# A helical minibinder against a Listeria cytadherence accessory protein

Our target was this Listeria cytadherence accessory protein sequence, possibly a single domain: MANDAVEEAKKKRKADLEKYKSREKGEIKAQQDRLANYKKKQATIEEQIETFNQHIKNIQNAVNTWSSPYSSFTSFKDSFFTPDIQGLYANDISENLNGLHKKIKSMTDYSADLYFYTDSIKQNLENKRDDILSKINGCNNSIEYSIGKINDMNKILNSL

We started from this 90-residue minibinder: MRELIEILKEILEPVLEQIKNRIISRRLSAEVKKDFKGDNDDELDRIMEGFSKKYGGDPSSVSEEEMRKFAEKIEKLIEKLDEELDKEEK

Modelled complex:
């Protein structure tokens, strides 16, 4: 009677521990699947950041290429209206130069804003990368914790 | 006269580069938006909205067509100035 109760309690404890182990193994599998998905997203974001870095360099080069001829055009504009040129085609040329000056200024300003816009998106992507790295670390920590619980349960099972 | 012609030629290069950069920036922004559409990313939406408000609802408020027409106008002015320079040399 007492020996039968002890053996039945031991069988129940073994069955309970095997059930708990199975639950932790399921959790490890779920975390491994999540980890794989996060690593895939990480690869995509790092490719996007590198592409945006290259595009920012192209925008910076275009802004630099624009600055010198804009300054030259601004400086030259007043000297273009010499009596020699005014006598030939002054109205057509003068109207084109005034219109071009305003357009060139507008496009120069737009180029600077395009740089800011592109850099802001890259910074947003960098923040997303940091968030994903944090989630990867969380998955790894959860897996390590579950492995530790399984090891503890195995020690108990081996002692029964 | 020749100095102005050279300055106008130097302006054409950045105009063409700006057309290219706007096309690339629009494509990259659309790819990012597509990849994160389901994440409800308020900061990305705020960046795109802020730039759109300044340029009439699109980063391309100076359209590619308007940029190409501007380049054509510069080219036509260069041709006109070249013709005037040739007349003076004759």
């Amino acid at each position: 009677m007492a020996n039968d109760a002890v053996e039945e309690a031991k069988k129940k404890r073994k069955a309970d521990l095997e059930k708990y182990k199975s639950r932790e193994k399921g959790e490890i599998k779920a975390q491994q699947d999540r980890l794989a998905n996060y690593k895939k997203k990480q690869a995509t974001i790092e490719e996007q950041i590198e592409t945006f870095n290259q595009h920012i360099k192209n925008i910076q080069n275009a802004v630099n290429t624009w600055s010198s001829p804009y300054s030259s055009f601004t400086s030259f504009k007043d000297s273009f209206f010499t009596p020699d040129i005014q006598g030939l085609y002054a109205n057509d040329i003068s109207e084109n130069l005034n219109g071009l000056h305003k357009k060139i200024k507008s496009m120069t300003d737009y180029s600077a804003d395009l740089y800011f816009y592109t850099d802001s998106i890259k910074q947003n992507l960098e923040n997303k990368r940091d968030d994903i790295l944090s989630k990867i670390n969380g998955c790894n920590n959860s897996i390590e914790y579950s492995i530790g619980k399984i090891n503890d349960m195995n020690k108990i099972l081996n002692s029964l | 006269m020749r100095e102005l012609i050279e300055i106008l030629k130097e302006i054409l290069e950045p105009v063409l580069e700006q057309i290219k950069n706007r096309i690339i920036s629009r494509r990259l922004s659309a790819e990012v938006k597509k990849d994160f559409k389901g994440d409800n990313d308020d900061e990305l939406d705020r960046i795109m909205e802020g730039f759109s408000k300044k340029y009439g609802g699109d980063p391309s408020s100076v359209s590619e067509e308007e940029m190409r027409k501007f380049a054509e106008k510069i080219e036509k002015l260069i041709e006109k100035l070249d013709e005037e320079l040739d007349k003076e040399e004759k």

The site was a long, largely hydrophobic stretch of helices. The binder's first helix ran from target F73 and F76, past W66 and H55, to L125 and K128. Its second lay along target Y110 through I121, and its third covered target L100 through M107.

All the structures and binding effects you'll meet were predicted by computer, not measured in a laboratory. Each candidate carried two swaps in the binder and was compared with the best design so far, the incumbent.

## Aromatic side chains along the interface

We began with I24V/F51L, and the predicted hold on the target was far looser. Binder I24 had rested against target H55, while F51 had spanned target Y110, D113, L114 and Y117. The candidate had no reliable placement, so we couldn't read its contacts. Both side chains shrank, and perhaps leucine couldn't cover what the ring had.

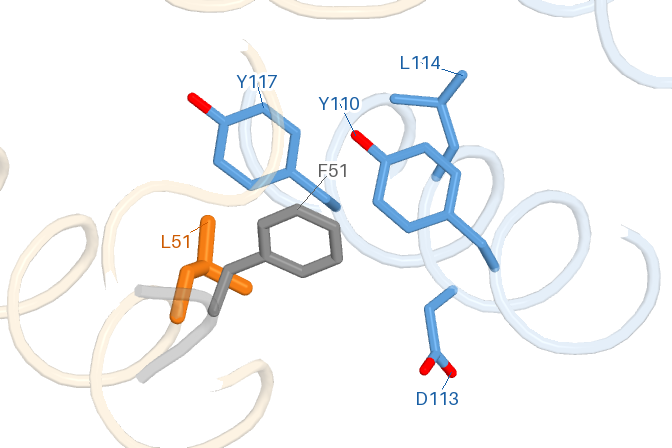
F51L is overlaid on the earlier pose, with the old side chain gray, the new one orange, and target Y110, D113, L114 and Y117 blue. Only one of the repeated predictions is pictured each time, with dashes for its possible hydrogen bonds; the text follows the consensus of the predictions, so the two can differ.

For F36Y/L44T, binding was expected to be much weaker than the incumbent's. Binder F36 had sat among target I45, L125 and K128, and L44 against target I121. No dependable pose emerged. Each swap brought a hydroxyl to a greasy contact, where burying it may have been costly.

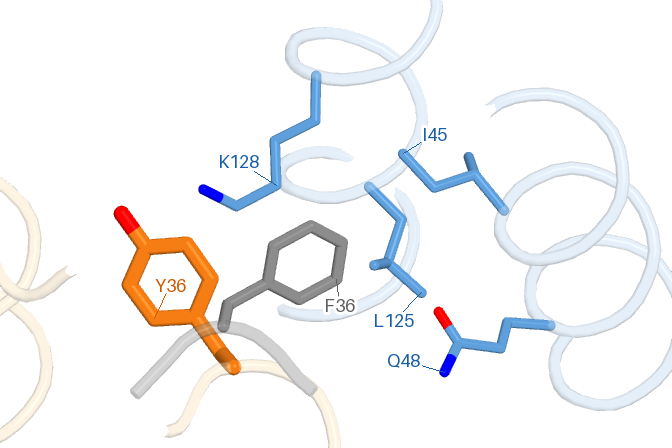
F36Y is overlaid on the earlier pose beside target I45, Q48, L125 and K128.

F36H/I74R was flagged for a large predicted affinity loss. Histidine made the ring facing target I45 and L125 more polar, and arginine put a charge where binder I74 had met target L100. Either could have spoiled a hydrophobic contact, but the pose was too uncertain to tell.

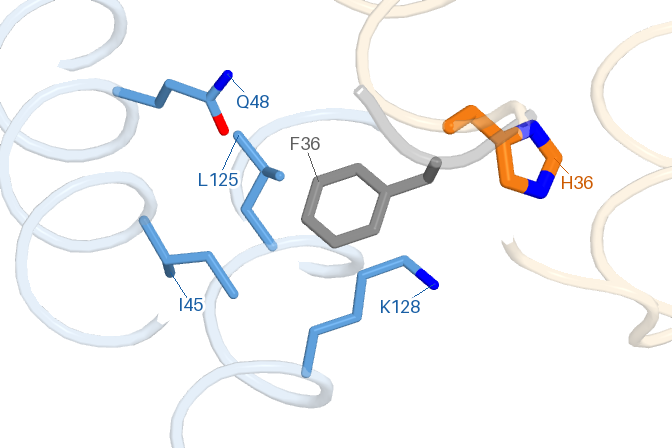
F36H is overlaid on the earlier pose beside target I45, Q48, L125 and K128.

With L28V/Y55L, the computed affinity fell. Binder L28 had reached target T51, F52 and H55; valine reached only H55. Leucine at binder position 55 kept target Y110 and D113 and added L114, but lacked tyrosine's hydrogen bond to D113. The pose also shifted, and binder L4 lost target F73 and L97, so the cost may have been spread widely.

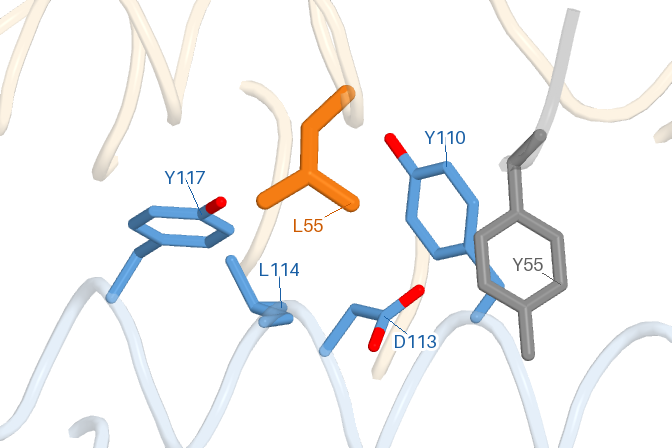
Y55L appears with target Y110, D113, L114 and Y117, the old binder overlaid on the new pose.

## The first helix beside target W66 and H55

Next came P14F/E88L, and the modelled hold was tighter. Binder P14 had touched target T65 and W66, whereas phenylalanine reached A62, W66 and M107. Binder E88 had no stable partner, and leucine only grazed target Y89. Replacing a mid-helix proline with a larger hydrophobic residue plausibly helped both helix and packing, though neither swap was tested alone. This became the incumbent.

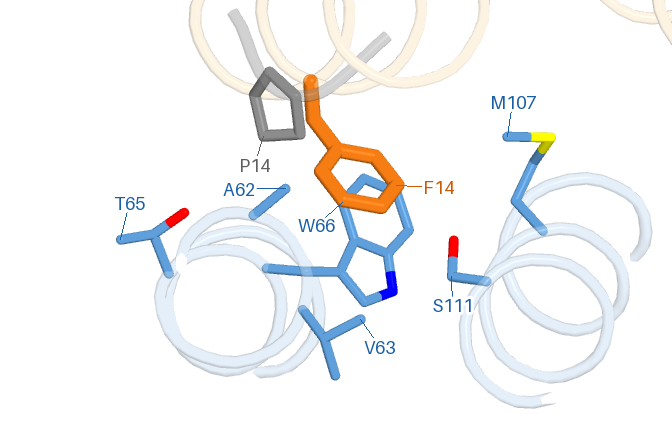
P14F appears with target A62, T65, W66 and M107.

For I24S/S29V, expected binding was far weaker than the new incumbent's. Serine barely reached target H55, which binder I24 had leaned on. Valine gave up binder S29's hydrogen bond to target Y117 for glancing contacts with F52, Y117 and I121. Both trades looked unfavorable.

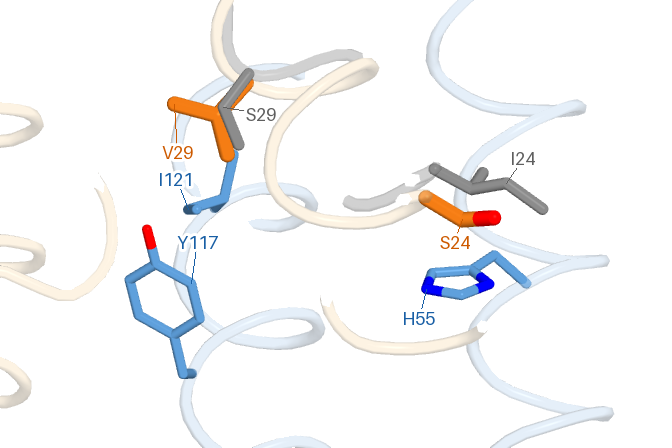
S29V and I24S appear with target H55, Y117 and I121.

## The second helix and the loop before it

D41N/Y55T drew a flag for a steep predicted drop in affinity. Binder D41 had made a salt bridge to target K128 and a hydrogen bond to N124, while Y55 had engaged target Y110 and D113. No trustworthy pose remained. Short, branched threonine may have served poorly in place of a long side chain on a helix.

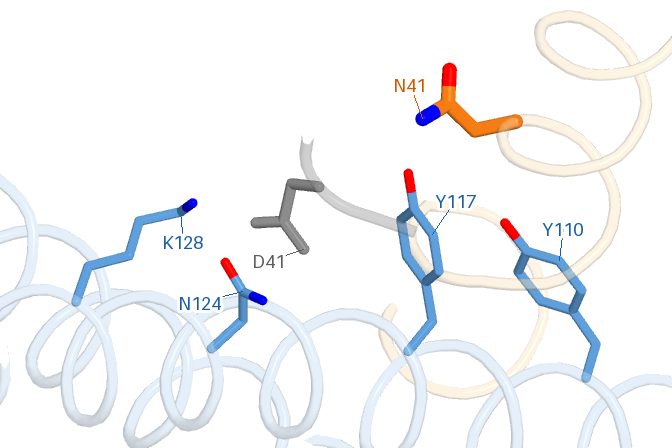
D41N is overlaid on the earlier pose, with target N124 and K128 among the residues drawn.

With L8H/I47T, predicted affinity fell sharply. Binder L8 had lain against target F73, and I47 against target Y117 and S120. The new contacts couldn't be established, but both swaps put more polar groups beside aromatic rings, probably weakening hydrophobic packing.

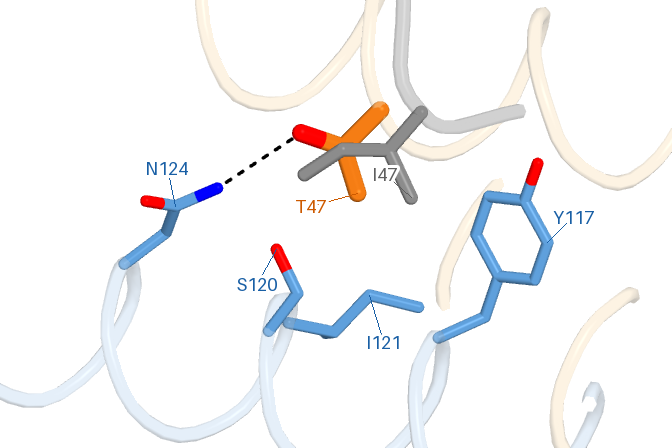
I47T appears with target Y117, S120, I121 and N124.

The next swaps, E3K/Y55P, left the computed hold far looser. Binder E3 had only brushed target F76, whereas Y55 had covered target Y110 and hydrogen-bonded to D113. Proline, which lacks the backbone hydrogen a helix uses, was the likelier culprit, though we had no reliable pose to check.

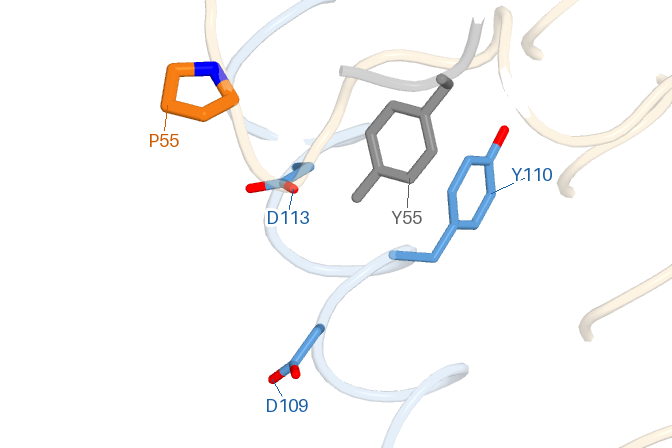
Y55P is overlaid on the earlier pose beside target D109, Y110 and D113.

For L44M/F51V, binding was expected to be much weaker than the incumbent's. Methionine kept binder L44's contact with target N124 but lost I121. Valine retained only target Y117, giving up Y110, D113 and L114, and binder Y55 lost its hydrogen bond too. Like the earlier leucine, this suggested that position 51 needed a broad side chain.

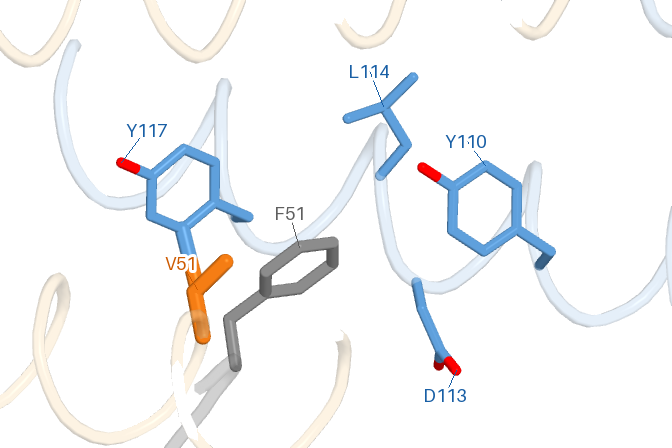
F51V appears with target Y110, D113, L114 and Y117.

## The patches around target W66, D113 and K128

F14L/K54R was flagged for a predicted affinity gain. Leucine touched target T65 and W66 in place of the ring's A62, W66 and M107, and neighboring binder V15 regained contact with W66. Arginine kept lysine's salt bridge to target D113, without the accompanying packing. Leucine may have fitted more comfortably, but the contacts didn't clearly explain the gain. Both swaps entered the incumbent, alongside E88L.

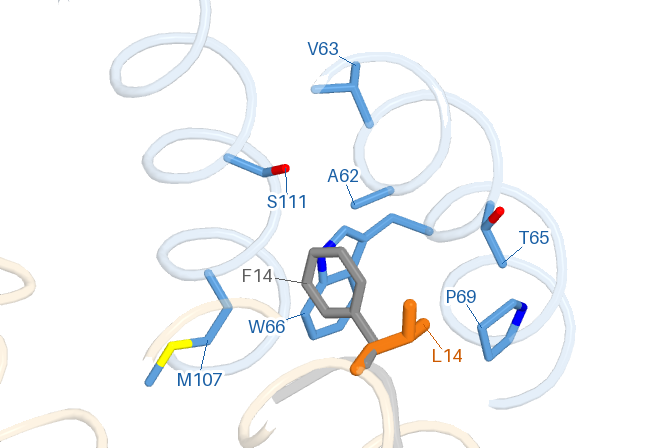
F14L appears with target A62, T65, W66 and M107.

With D41N/P59Y, modelled affinity fell. Asparagine traded the salt bridge to target K128 and the hydrogen bond to N124 for a hydrogen bond to K128. Tyrosine reached target Y110, where binder P59 had made no lasting contact, but binder M67 and F70 lost packing. Perhaps the loop proline had helped position the third helix.

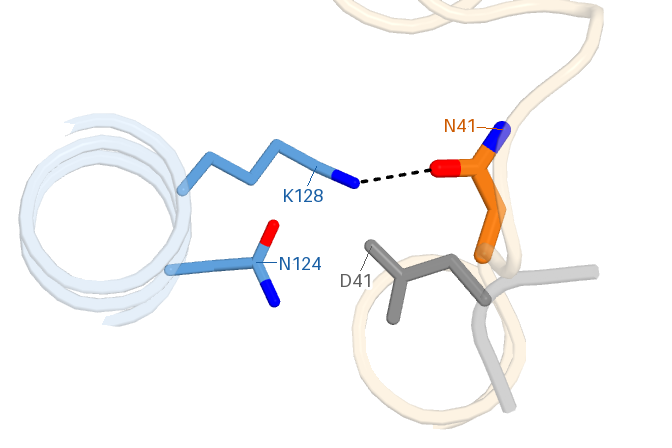
D41N appears with target N124 and K128.

Then came L14F/F36D, with a far looser predicted hold. The restored phenylalanine met target W66 but not T65. Aspartate formed a salt bridge with target K128, yet abandoned the ring's packing against I45 and L125. A charge pair was apparently poor compensation for that hydrophobic cover.

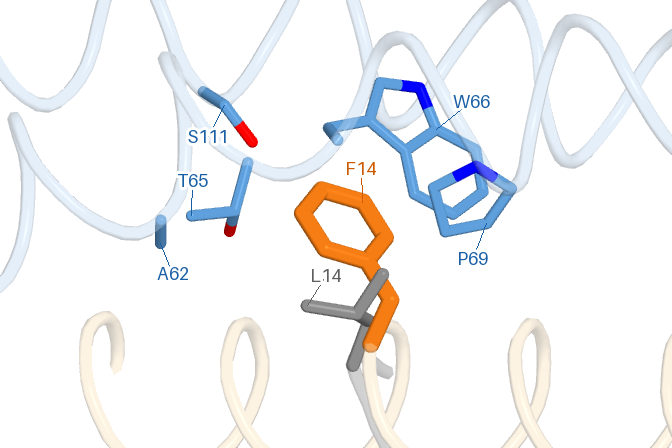
L14F appears with target A62, T65, W66, P69 and S111.

For L14D/V32M, expected binding was far below the incumbent's. Binder L14 had covered target T65 and W66, and V32 had fitted against target F52 and L125. The candidate found no convincing pose. A charge beside tryptophan could have been responsible, as could crowding by the longer methionine.

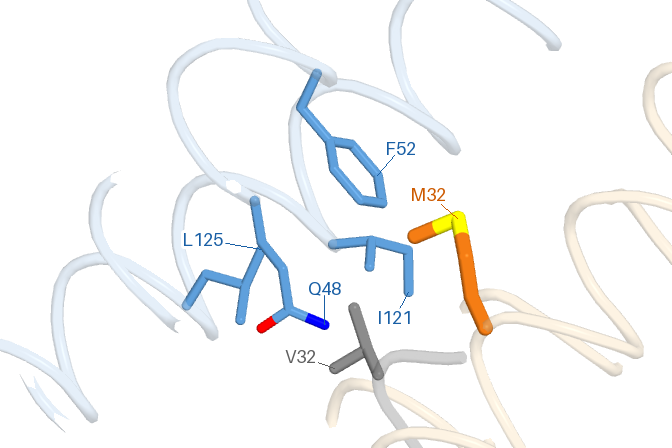
V32M is overlaid on the earlier pose beside target Q48, F52, I121 and L125.

F36D/P59Y raised a flag for a large computed affinity loss. Aspartate again exchanged packing on target I45, L125 and K128 for a salt bridge to K128. Tyrosine, like the proline before it, had no steady partner, and binder M67 lost target M107. This reinforced the suspicion that position 36 needed its hydrophobic ring.

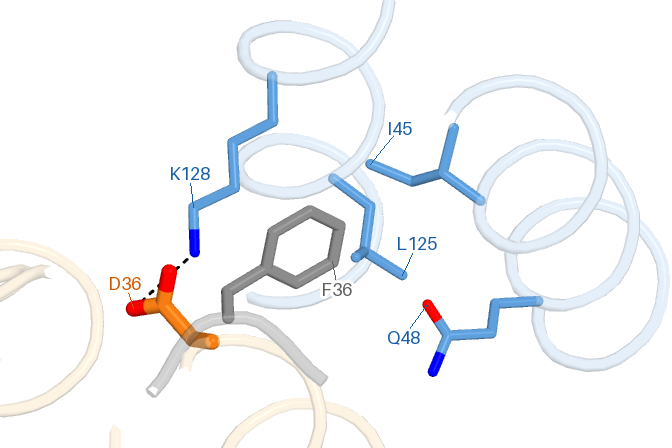
F36D appears with target I45, Q48, L125 and K128.

With L14F/P59Y, predicted affinity dropped steeply. The swaps enlarged the side chain facing target T65 and W66 and removed the loop proline, and the binder could no longer be placed reliably. Phenylalanine had served in an earlier incumbent, so the known contacts didn't explain so large a loss.

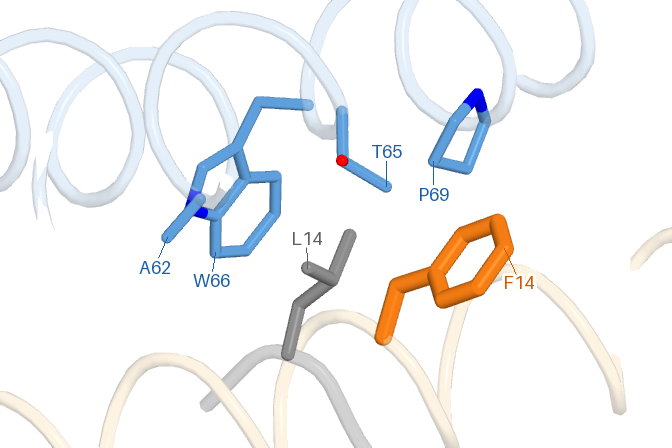
L14F is overlaid on the earlier pose beside target A62, T65, W66 and P69.

## Along the target helix from Y110 to K128

After I7V/Y55M, the modelled hold was neither appreciably tighter nor looser. Valine kept binder I7's contacts with target S72 and F73. Methionine lost tyrosine's hydrogen bond but still lay against target Y110 and D113, adding L114, while binder R54 gained packing on target Y110 and Y117. That hydrogen bond therefore seemed replaceable. The incumbent stayed.

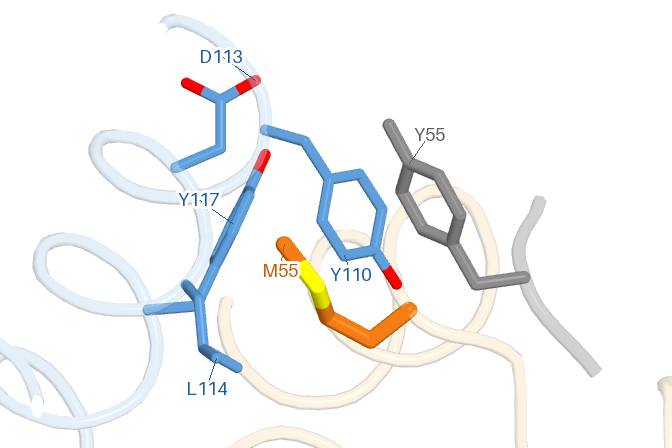
Y55M appears with target Y110, D113, L114 and Y117, the old binder overlaid on the new pose.

For D41N/L44I, binding was expected to be on par with the incumbent's. Asparagine lost aspartate's bonds to target N124 and K128, merely skimming the lysine, and isoleucine kept target N124 but not I121. A new backbone hydrogen bond between binder N40 and target K128 may have compensated. Neither swap was carried forward.

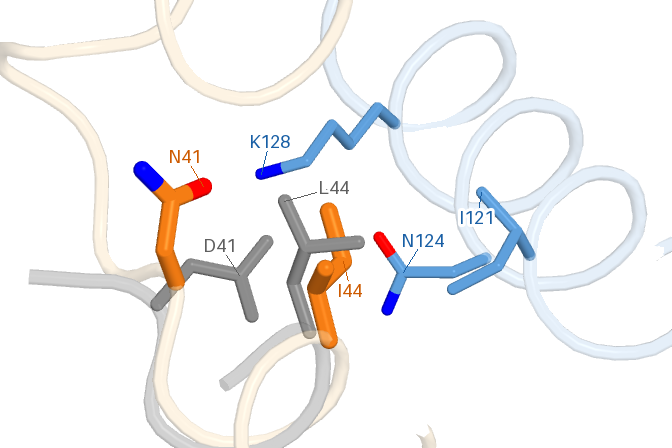
L44I and D41N appear with target I121, N124 and K128.

## The whole interface

The best design was the F14L/K54R candidate, which differed from the start by P14L/K54R/E88L. It had a confidently modelled interface and was predicted to bind far better than the starting design.

Its sequence was: MRELIEILKEILELVLEQIKNRIISRRLSAEVKKDFKGDNDDELDRIMEGFSKRYGGDPSSVSEEEMRKFAEKIEKLIEKLDEELDKLEK

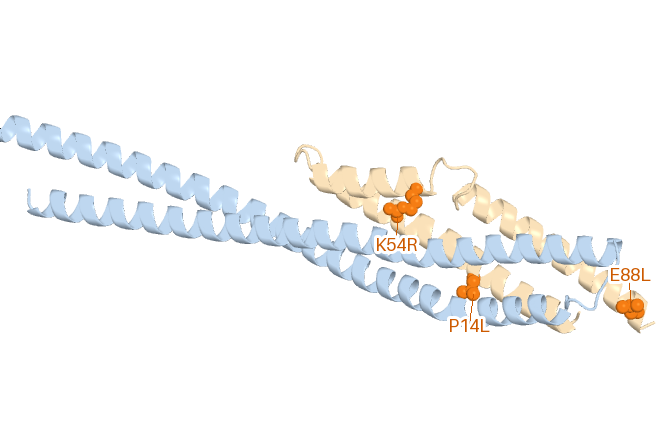
The final complex shows the target in pale blue and the binder in pale orange, with the side chains changed by P14L/K54R/E88L as orange spheres.

So what did this target want? Because swaps came in pairs, lessons about single positions remained inferences. The predictions favored a long hydrophobic face: binder F36 against target I45 and L125, F51 across target Y110, L114 and Y117, and I24 and L28 around target H55. Every candidate that changed one of those binder residues fared worse. Binder L8 and I11 against target F73, and F70 against target L100, I104 and M107, extended that face.

Beside target W66, the predictions favored a hydrophobic, helix-friendly residue at binder position 14. Leucine did best, paired with an arginine at 54 that bridged to target D113. There was some latitude elsewhere in the binder: valine at 7 with methionine at 55 was tolerated, as was asparagine at 41 with isoleucine at 44.

The predictions argued against shrinking binder F51, making F36 or other hydrophobic contacts more polar, putting threonine or proline at 55, and replacing P59 with tyrosine. Overall, they favored preserving well-fitted hydrophobic packing over gaining a salt bridge at its expense.